A methionine on a loop of the target, the major sperm protein of Trichuris, offers a greasy side chain among mostly polar neighbours. The minibinder considered here lays two helices against that loop, while its own N-terminal loop lies across nearby strands. All structures and outcomes are computed, so every statement about binding is a prediction from a modelled interface, not a measurement.

Target sequence: MTTPLEPLDVTPTELTYENDYSMNQLRKLILSNPSKDMFVVFKIKLSHRDLYQVTPSMGLISPAGKMTVDIVLRPFNWTANAAEKNRILIQALNVEEKPADLKEVFDQGQMPLDLKINVTLPPPAGN

Starting binder: DDPFDRTPEEEVAYILRRFEKAIRYARKKLGEAPPSRLAKLRRKFRRQLEDFYDRLAELTGGGGAPELLRRMRRQIEEVLSQ

In silico complex, binder last:
Amino acid sequence: MTTPLEPLDVTPTELTYENDYSMNQLRKLILSNPSKDMFVVFKIKLSHRDLYQVTPSMGLISPAGKMTVDIVLRPFNWTANAAEKNRILIQALNVEEKPADLKEVFDQGQMPLDLKINVTLPPPAGN
Amino acid sequence: DDPFDRTPEEEVAYILRRFEKAIRYARKKLGEAPPSRLAKLRRKFRRQLEDFYDRLAELTGGGGAPELLRRMRRQIEEVLSQ
Repeated sequence: MTTPLEPLDVTPTELTYENDYSMNQLRKLILSNPSKDMFVVFKIKLSHRDLYQVTPSMGLISPAGKMTVDIVLRPFNWTANAAEKNRILIQALNVEEKPADLKEVFDQGQMPLDLKINVTLPPPAGN
Repeated sequence: DDPFDRTPEEEVAYILRRFEKAIRYARKKLGEAPPSRLAKLRRKFRRQLEDFYDRLAELTGGGGAPELLRRMRRQIEEVLSQ
């Protein structure tokens, strides 16, 4: 059975950071374009935007290509409330040609693929 | 509308809102297109519009919203037949 191709494959499908929040922590997402003849335009949204630095937050992946996205968690004062429901949303669309403006692609009424990645921020050690 | 935390009911509403936008976009582009491009555009829009159908069907368990799915199918066929 051939599964219909989604615009984008992402690995891993969830993230967990170390429970020491005194230093930057890097996690990587590998975004893969499964199409052999179309590009992928993606953008990344974060439920807790102030906690992270994402590089790149929007991009274009060539046919059969891959791109690594760096998700850096910044140092912060951990609380259960601040850690609650941390998620990354990746929105992706197929396009047939390189677009001049990536943002315009998302305004054309296509239904993006929404990939949600749960982020676990465990309680700090030493309590 | 919170894209990170929709209830199933909110997700259905989101899909339907986006679908209506997609139908309007497809109708506009098909109405503007020269006849030589219609076959290609119809194939493109069929793929895009059927994605909404498939997502709604998956969300509702395949048979949980048969009237919504039938209405969506009719709208898809109507717009693509112009």

Each design adds a mutation to the incumbent, the best binder so far, and is compared with it.

## Design 1: R55N

Binder R55, in helix 2, rests against the target's loop methionine, M111. The R55N variant is predicted to bind about as well and is not kept. Asparagine still meets M111, although binder R18 loses its contact there. Arginine's length and charge seem dispensable here.

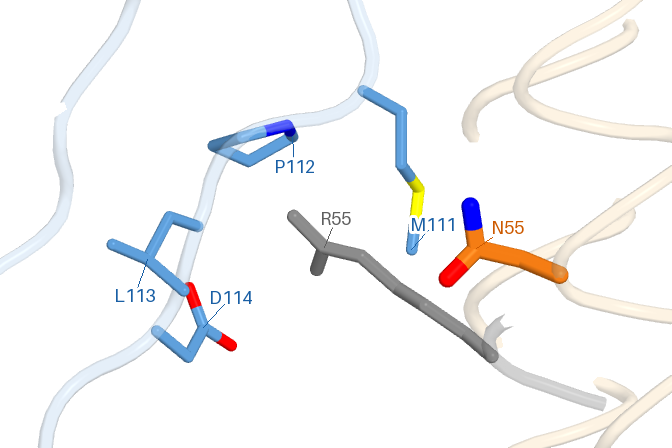
R55N near target M111, with the old side chain gray, the new one orange and target residues blue. Dashes in these pictures mark polar contacts in a single prediction; only those that persist from model to model count as bonds in the text.

## Design 2: Y25N

Binder Y25, in helix 1, lies against target Q108. With Y25N, the binder likely ranks alongside the incumbent, which stays. Asparagine keeps the contact and hydrogen-bonds to the Q108 backbone, while binder D5 gains a salt bridge to target K85. A small polar group apparently suits this polar spot as well as a ring does.

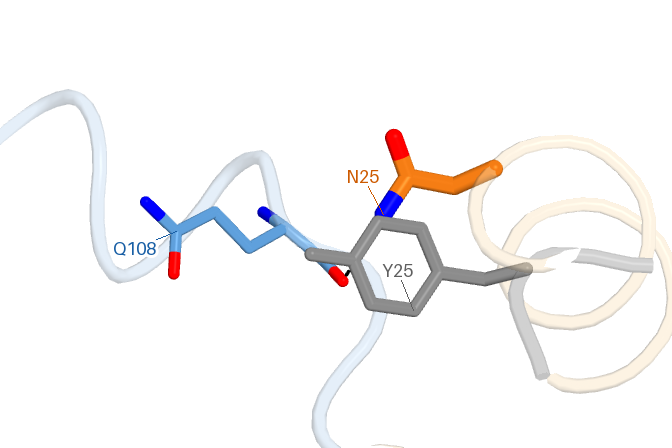
Y25N beside target Q108.

## Design 3: R55I

Isoleucine replaces the binder arginine that leans on target M111. With R55I in place, the binder is expected to match the incumbent, so R55 remains. Isoleucine also packs against M111. Charged, polar and hydrophobic residues all manage this contact, suggesting that the position is permissive.

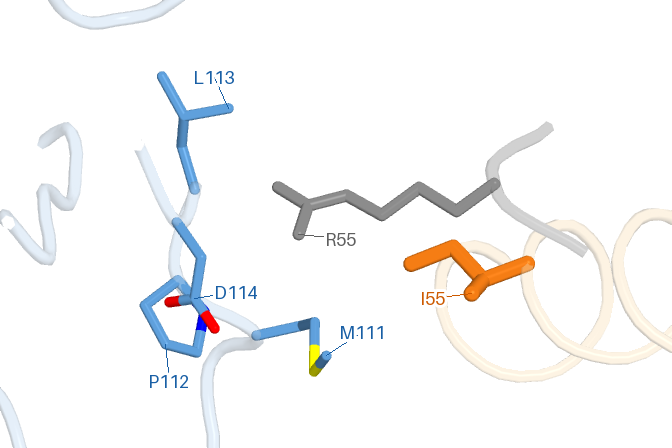
R55I near target M111 and P112.

## Design 4: R18L

Binder R18, in helix 1, hydrogen-bonds to the backbone of target Q110 and packs against M111. The R18L variant is predicted to bind better and becomes the incumbent. Leucine only grazes target G109 and P112, and binder Y14 loses contact with M111, so the contacts do not explain the gain. Possibly a long, charged side chain is costly to fit against this uncharged stretch.

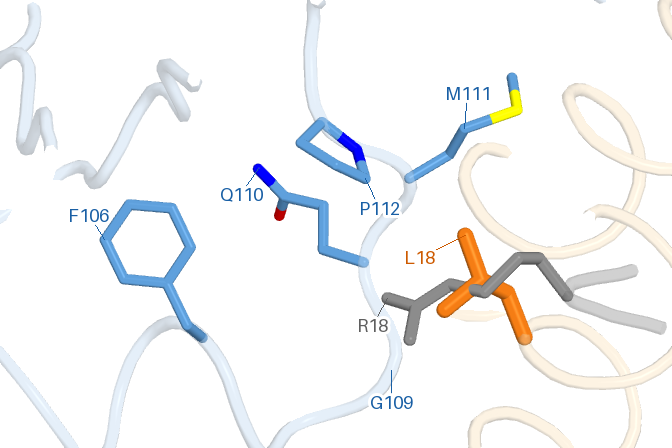
R18L by target G109, Q110, M111 and P112.

## Design 5: F4Y

Binder F4, in the N-terminal loop, nestles among target K45, L46, S47, R87, I88 and L89, and its backbone hydrogen-bonds to R87 and K116. With F4Y, the binder likely ranks below the incumbent, and F4 stays. Tyrosine keeps most of the packing but loses I88 and the backbone bonds. The added hydroxyl may stop the ring from seating fully.

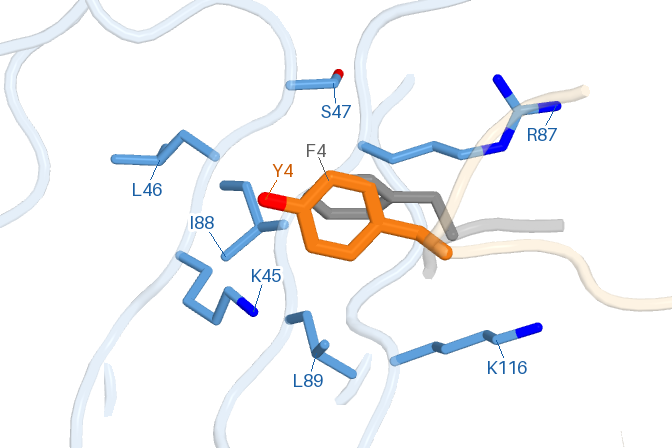
F4Y among target K45, L46, S47, R87, I88 and L89.

## Design 6: F4L

Leucine replaces the binder ring that sits in the pocket between target K45 and L89. With F4L in place, the binder is expected to underperform the incumbent, which is retained. The model cannot place this variant reliably, so there are no contacts to interpret. A smaller, branched side chain may fill the pocket less well.

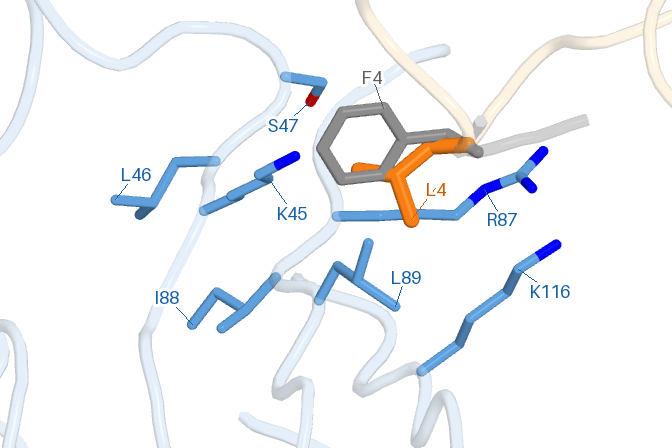
F4L at the pocket around target L46, R87 and L89.

## Design 7: Q48R

Binder Q48, in helix 2, packs against target Q110. The Q48R variant is predicted to bind better and is carried forward with R18L. Arginine keeps that contact, while binder Y14 gains a hydrogen bond to target Q91 and binder F52 meets target G109. The longer side chain may let the helices settle more favorably against the loop.

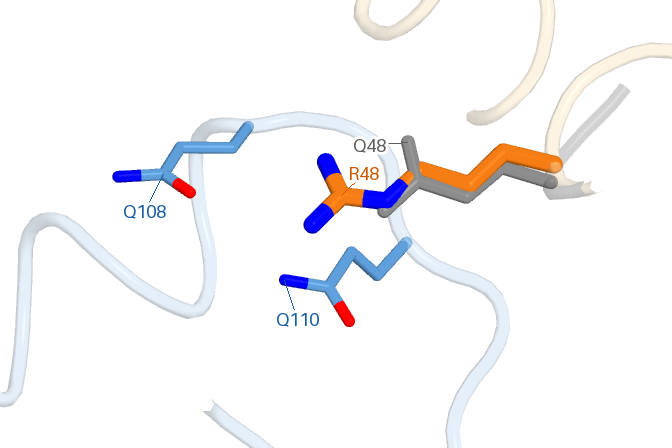
Q48R beside target Q108 and Q110.

## Design 8: K21L

Binder K21, in helix 1, forms a salt bridge with target D107. With K21L, the binder likely ranks alongside the incumbent, so the lysine stays. Leucine merely brushes target F106 through G109. The salt bridge seems to add little, as is common where water competes for the charges.

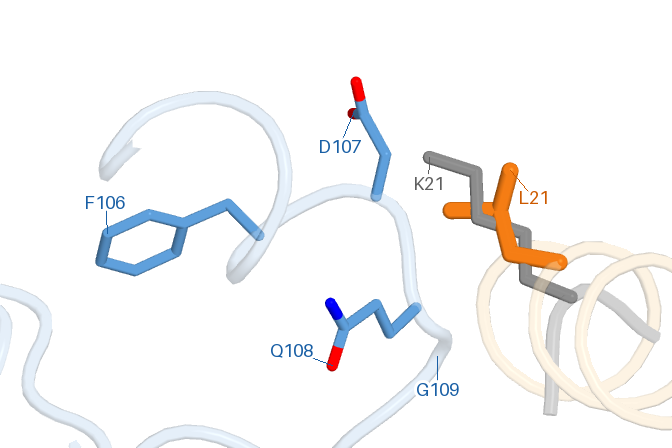
K21L near target F106, D107, Q108 and G109.

## Design 9: L18S

Binder L18 makes only light contact with target G109 through P112. With L18S in place, the binder is expected to match the incumbent, and L18 is kept. Serine skims G109 and M111. In the binder's loop, D2 and P3 pick up target K85, P3 trades L89 for S47, and F4 loses I88 and its backbone bond to R87. Since serine serves about as well as leucine, the earlier gain probably comes from removing arginine.

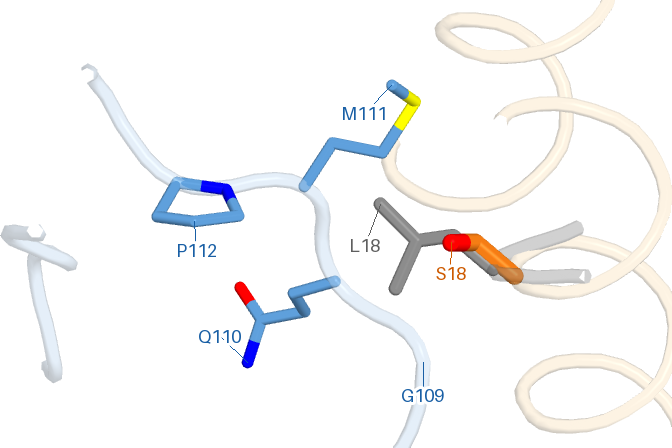
L18S by target G109 and M111.

## Design 10: K21Y

Tyrosine replaces the binder lysine paired with target D107. The K21Y variant is predicted to bind worse and is set aside. Tyrosine packs against D107 and hydrogen-bonds to its backbone. Some polar contacts form elsewhere, but binder P3 leaves target L89, F4 loses its backbone bond to target K116, and F52 leaves target G109. Because leucine is tolerated, ring bulk is a likelier cause than lost charge.

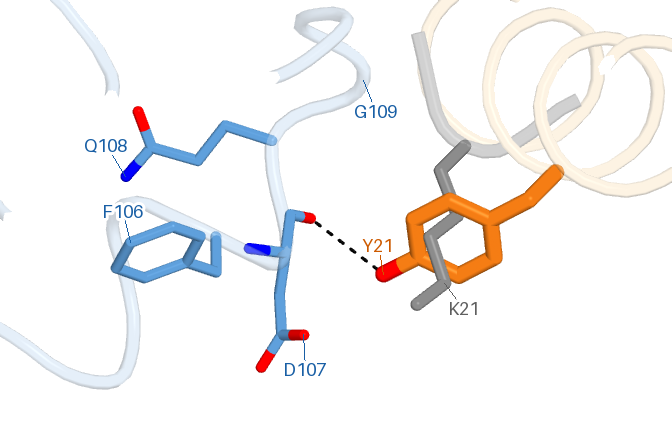
K21Y beside target D107.

## Design 11: D5P

Binder D5, next to F4 in the loop, forms a salt bridge with target R87. With D5P, the binder likely ranks far below the incumbent, which stands. Proline hardly reaches R87 and L89, and the binder shifts on the target. New contacts form, but binder P3 leaves L89 and F4 loses its backbone bonds to R87 and K116. Proline removes the charge and restricts the backbone, and either change could unseat the loop.

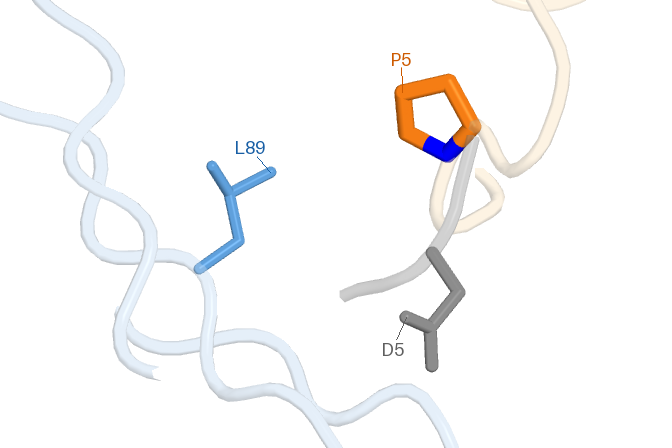
D5P near target L89, with the old binder laid onto the new pose.

## Design 12: Y14S

Binder Y14, in helix 1, hydrogen-bonds to target Q91. With Y14S in place, the binder is expected to underperform the incumbent, so the tyrosine stays. Serine makes no lasting contact with the target. It has a hydroxyl too, but probably lacks the reach and bulk of the ring.

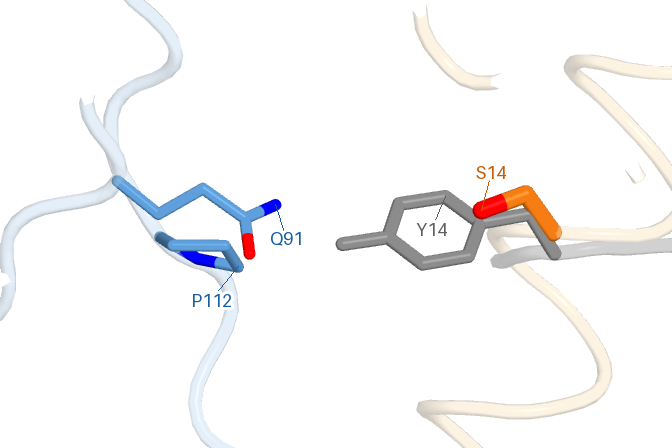
Y14S near target Q91 and P112.

## Design 13: Y14K

Lysine replaces the binder tyrosine that bonds to target Q91. The Y14K variant is predicted to bind worse and is not kept. Lysine forms a salt bridge with target D114 instead, and binder P3 loses target L89. Together with the serine result, this suggests that neither a hydroxyl nor a long charged chain substitutes for tyrosine.

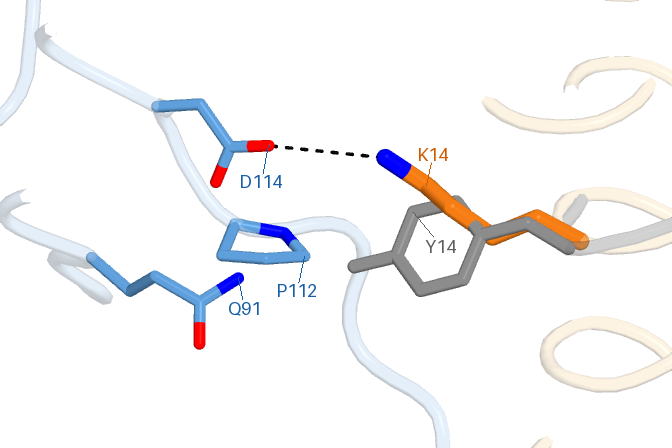
Y14K among target Q91, P112 and D114.

## Design 14: F4G

Glycine removes the binder side chain that packs against target K45 to S47 and R87 to L89. With F4G, the binder likely ranks far below the incumbent, and F4 remains. Only a faint contact with R87 survives at this position. Binder D1, P3 and D5 find target K45, S47 and K116 respectively, but these contacts apparently cannot make up for the missing ring and a floppier loop.

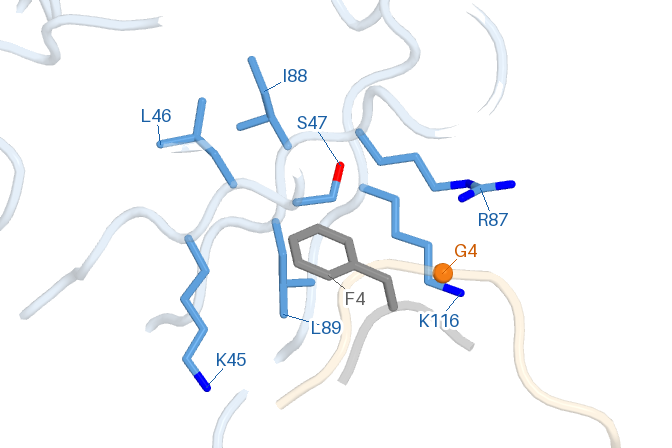
F4G at the pocket around target L46, R87 and L89.

## Design 15: R48N

Binder R48 lies along target Q110. With R48N in place, the binder is expected to underperform the incumbent, which keeps its arginine. Asparagine hydrogen-bonds to the backbone of target G109 but no longer packs against Q110. Both glutamine and arginine make that contact, so length probably matters, though charge may contribute.

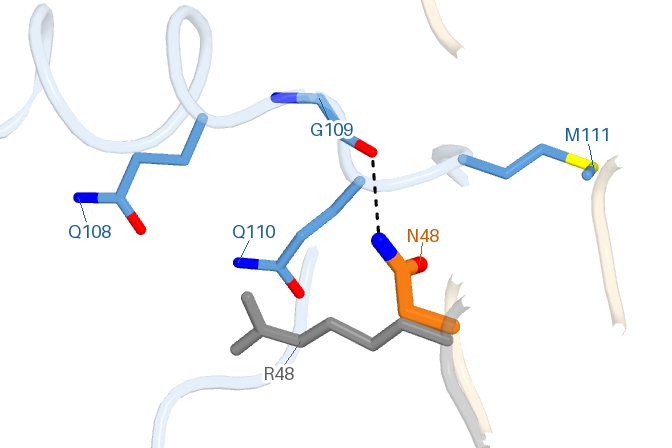
R48N near target G109 and Q110.

## Design 16: F4L

Leucine again replaces binder F4 in the target's pocket, this time with Q48R present. The F4L variant is predicted to bind worse and is dropped. Leucine packs against target L46, S47, R87 and L89 but misses K45 and I88, and the backbone bonds to R87 and K116 disappear. Hydrophobicity alone seems insufficient without phenylalanine's size and flat shape.

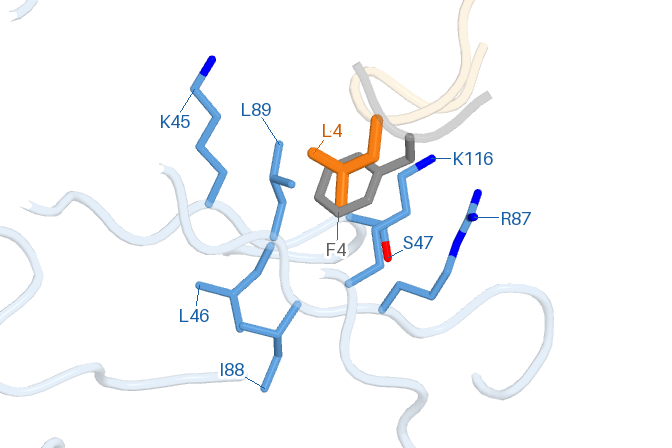
F4L among target K45, L46, S47, R87, I88 and L89.

## Design 17: F52S

Binder F52, in helix 2, packs against target G109 and M111. With F52S, the binder likely ranks above the incumbent, and the mutation is kept. Serine makes no steady contact itself. Binder L18 now packs against G109 and M111, and R48 hydrogen-bonds to target Q108, while Y14 loses its bond to target Q91. Removing the ring may give its neighbours room to approach the loop.

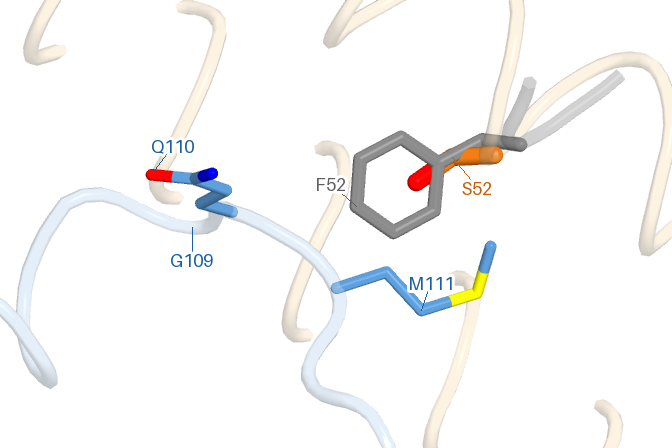
F52S near target G109, Q110 and M111.

## What the target wants

The best design overall is R18L/Q48R/F52S, with a confidently modelled interface and a predicted binding far better than that of the start.

Final binder: DDPFDRTPEEEVAYILRLFEKAIRYARKKLGEAPPSRLAKLRRKFRRRLEDSYDRLAELTGGGGAPELLRRMRRQIEEVLSQ

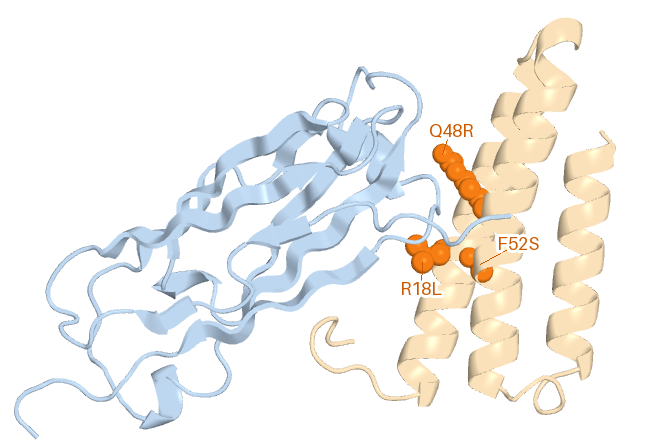
The whole final complex, with the target pale blue, the binder pale orange and the side chains that differ from the start as orange spheres.

The predictions favor an intact N-terminal loop as the anchor. Binder F4 fills the pocket at target K45 to S47 and R87 to L89, with backbone bonds to R87 and K116. Beside it, P3 rests on L89 and D5 pairs with R87. Tyrosine and leucine at position 4 fare worse in the models, and glycine there or proline at 5 far worse.

Against the target loop from Q108 to P112, the predictions favor reach at binder position 48, where arginine hydrogen-bonds to Q108 and Q110, and less bulk nearby: leucine or serine rather than arginine at 18, and serine rather than phenylalanine at 52. Tyrosine is preferred at 14, although its bond to target Q91 is absent from the final model. Positions 25 and 55 tolerate the substitutions tried, and 21 accepts lysine or leucine.

The models also argue against tyrosine at 21, asparagine at 48, and counting on a new salt bridge or hydrogen bond to repay a poorer fit.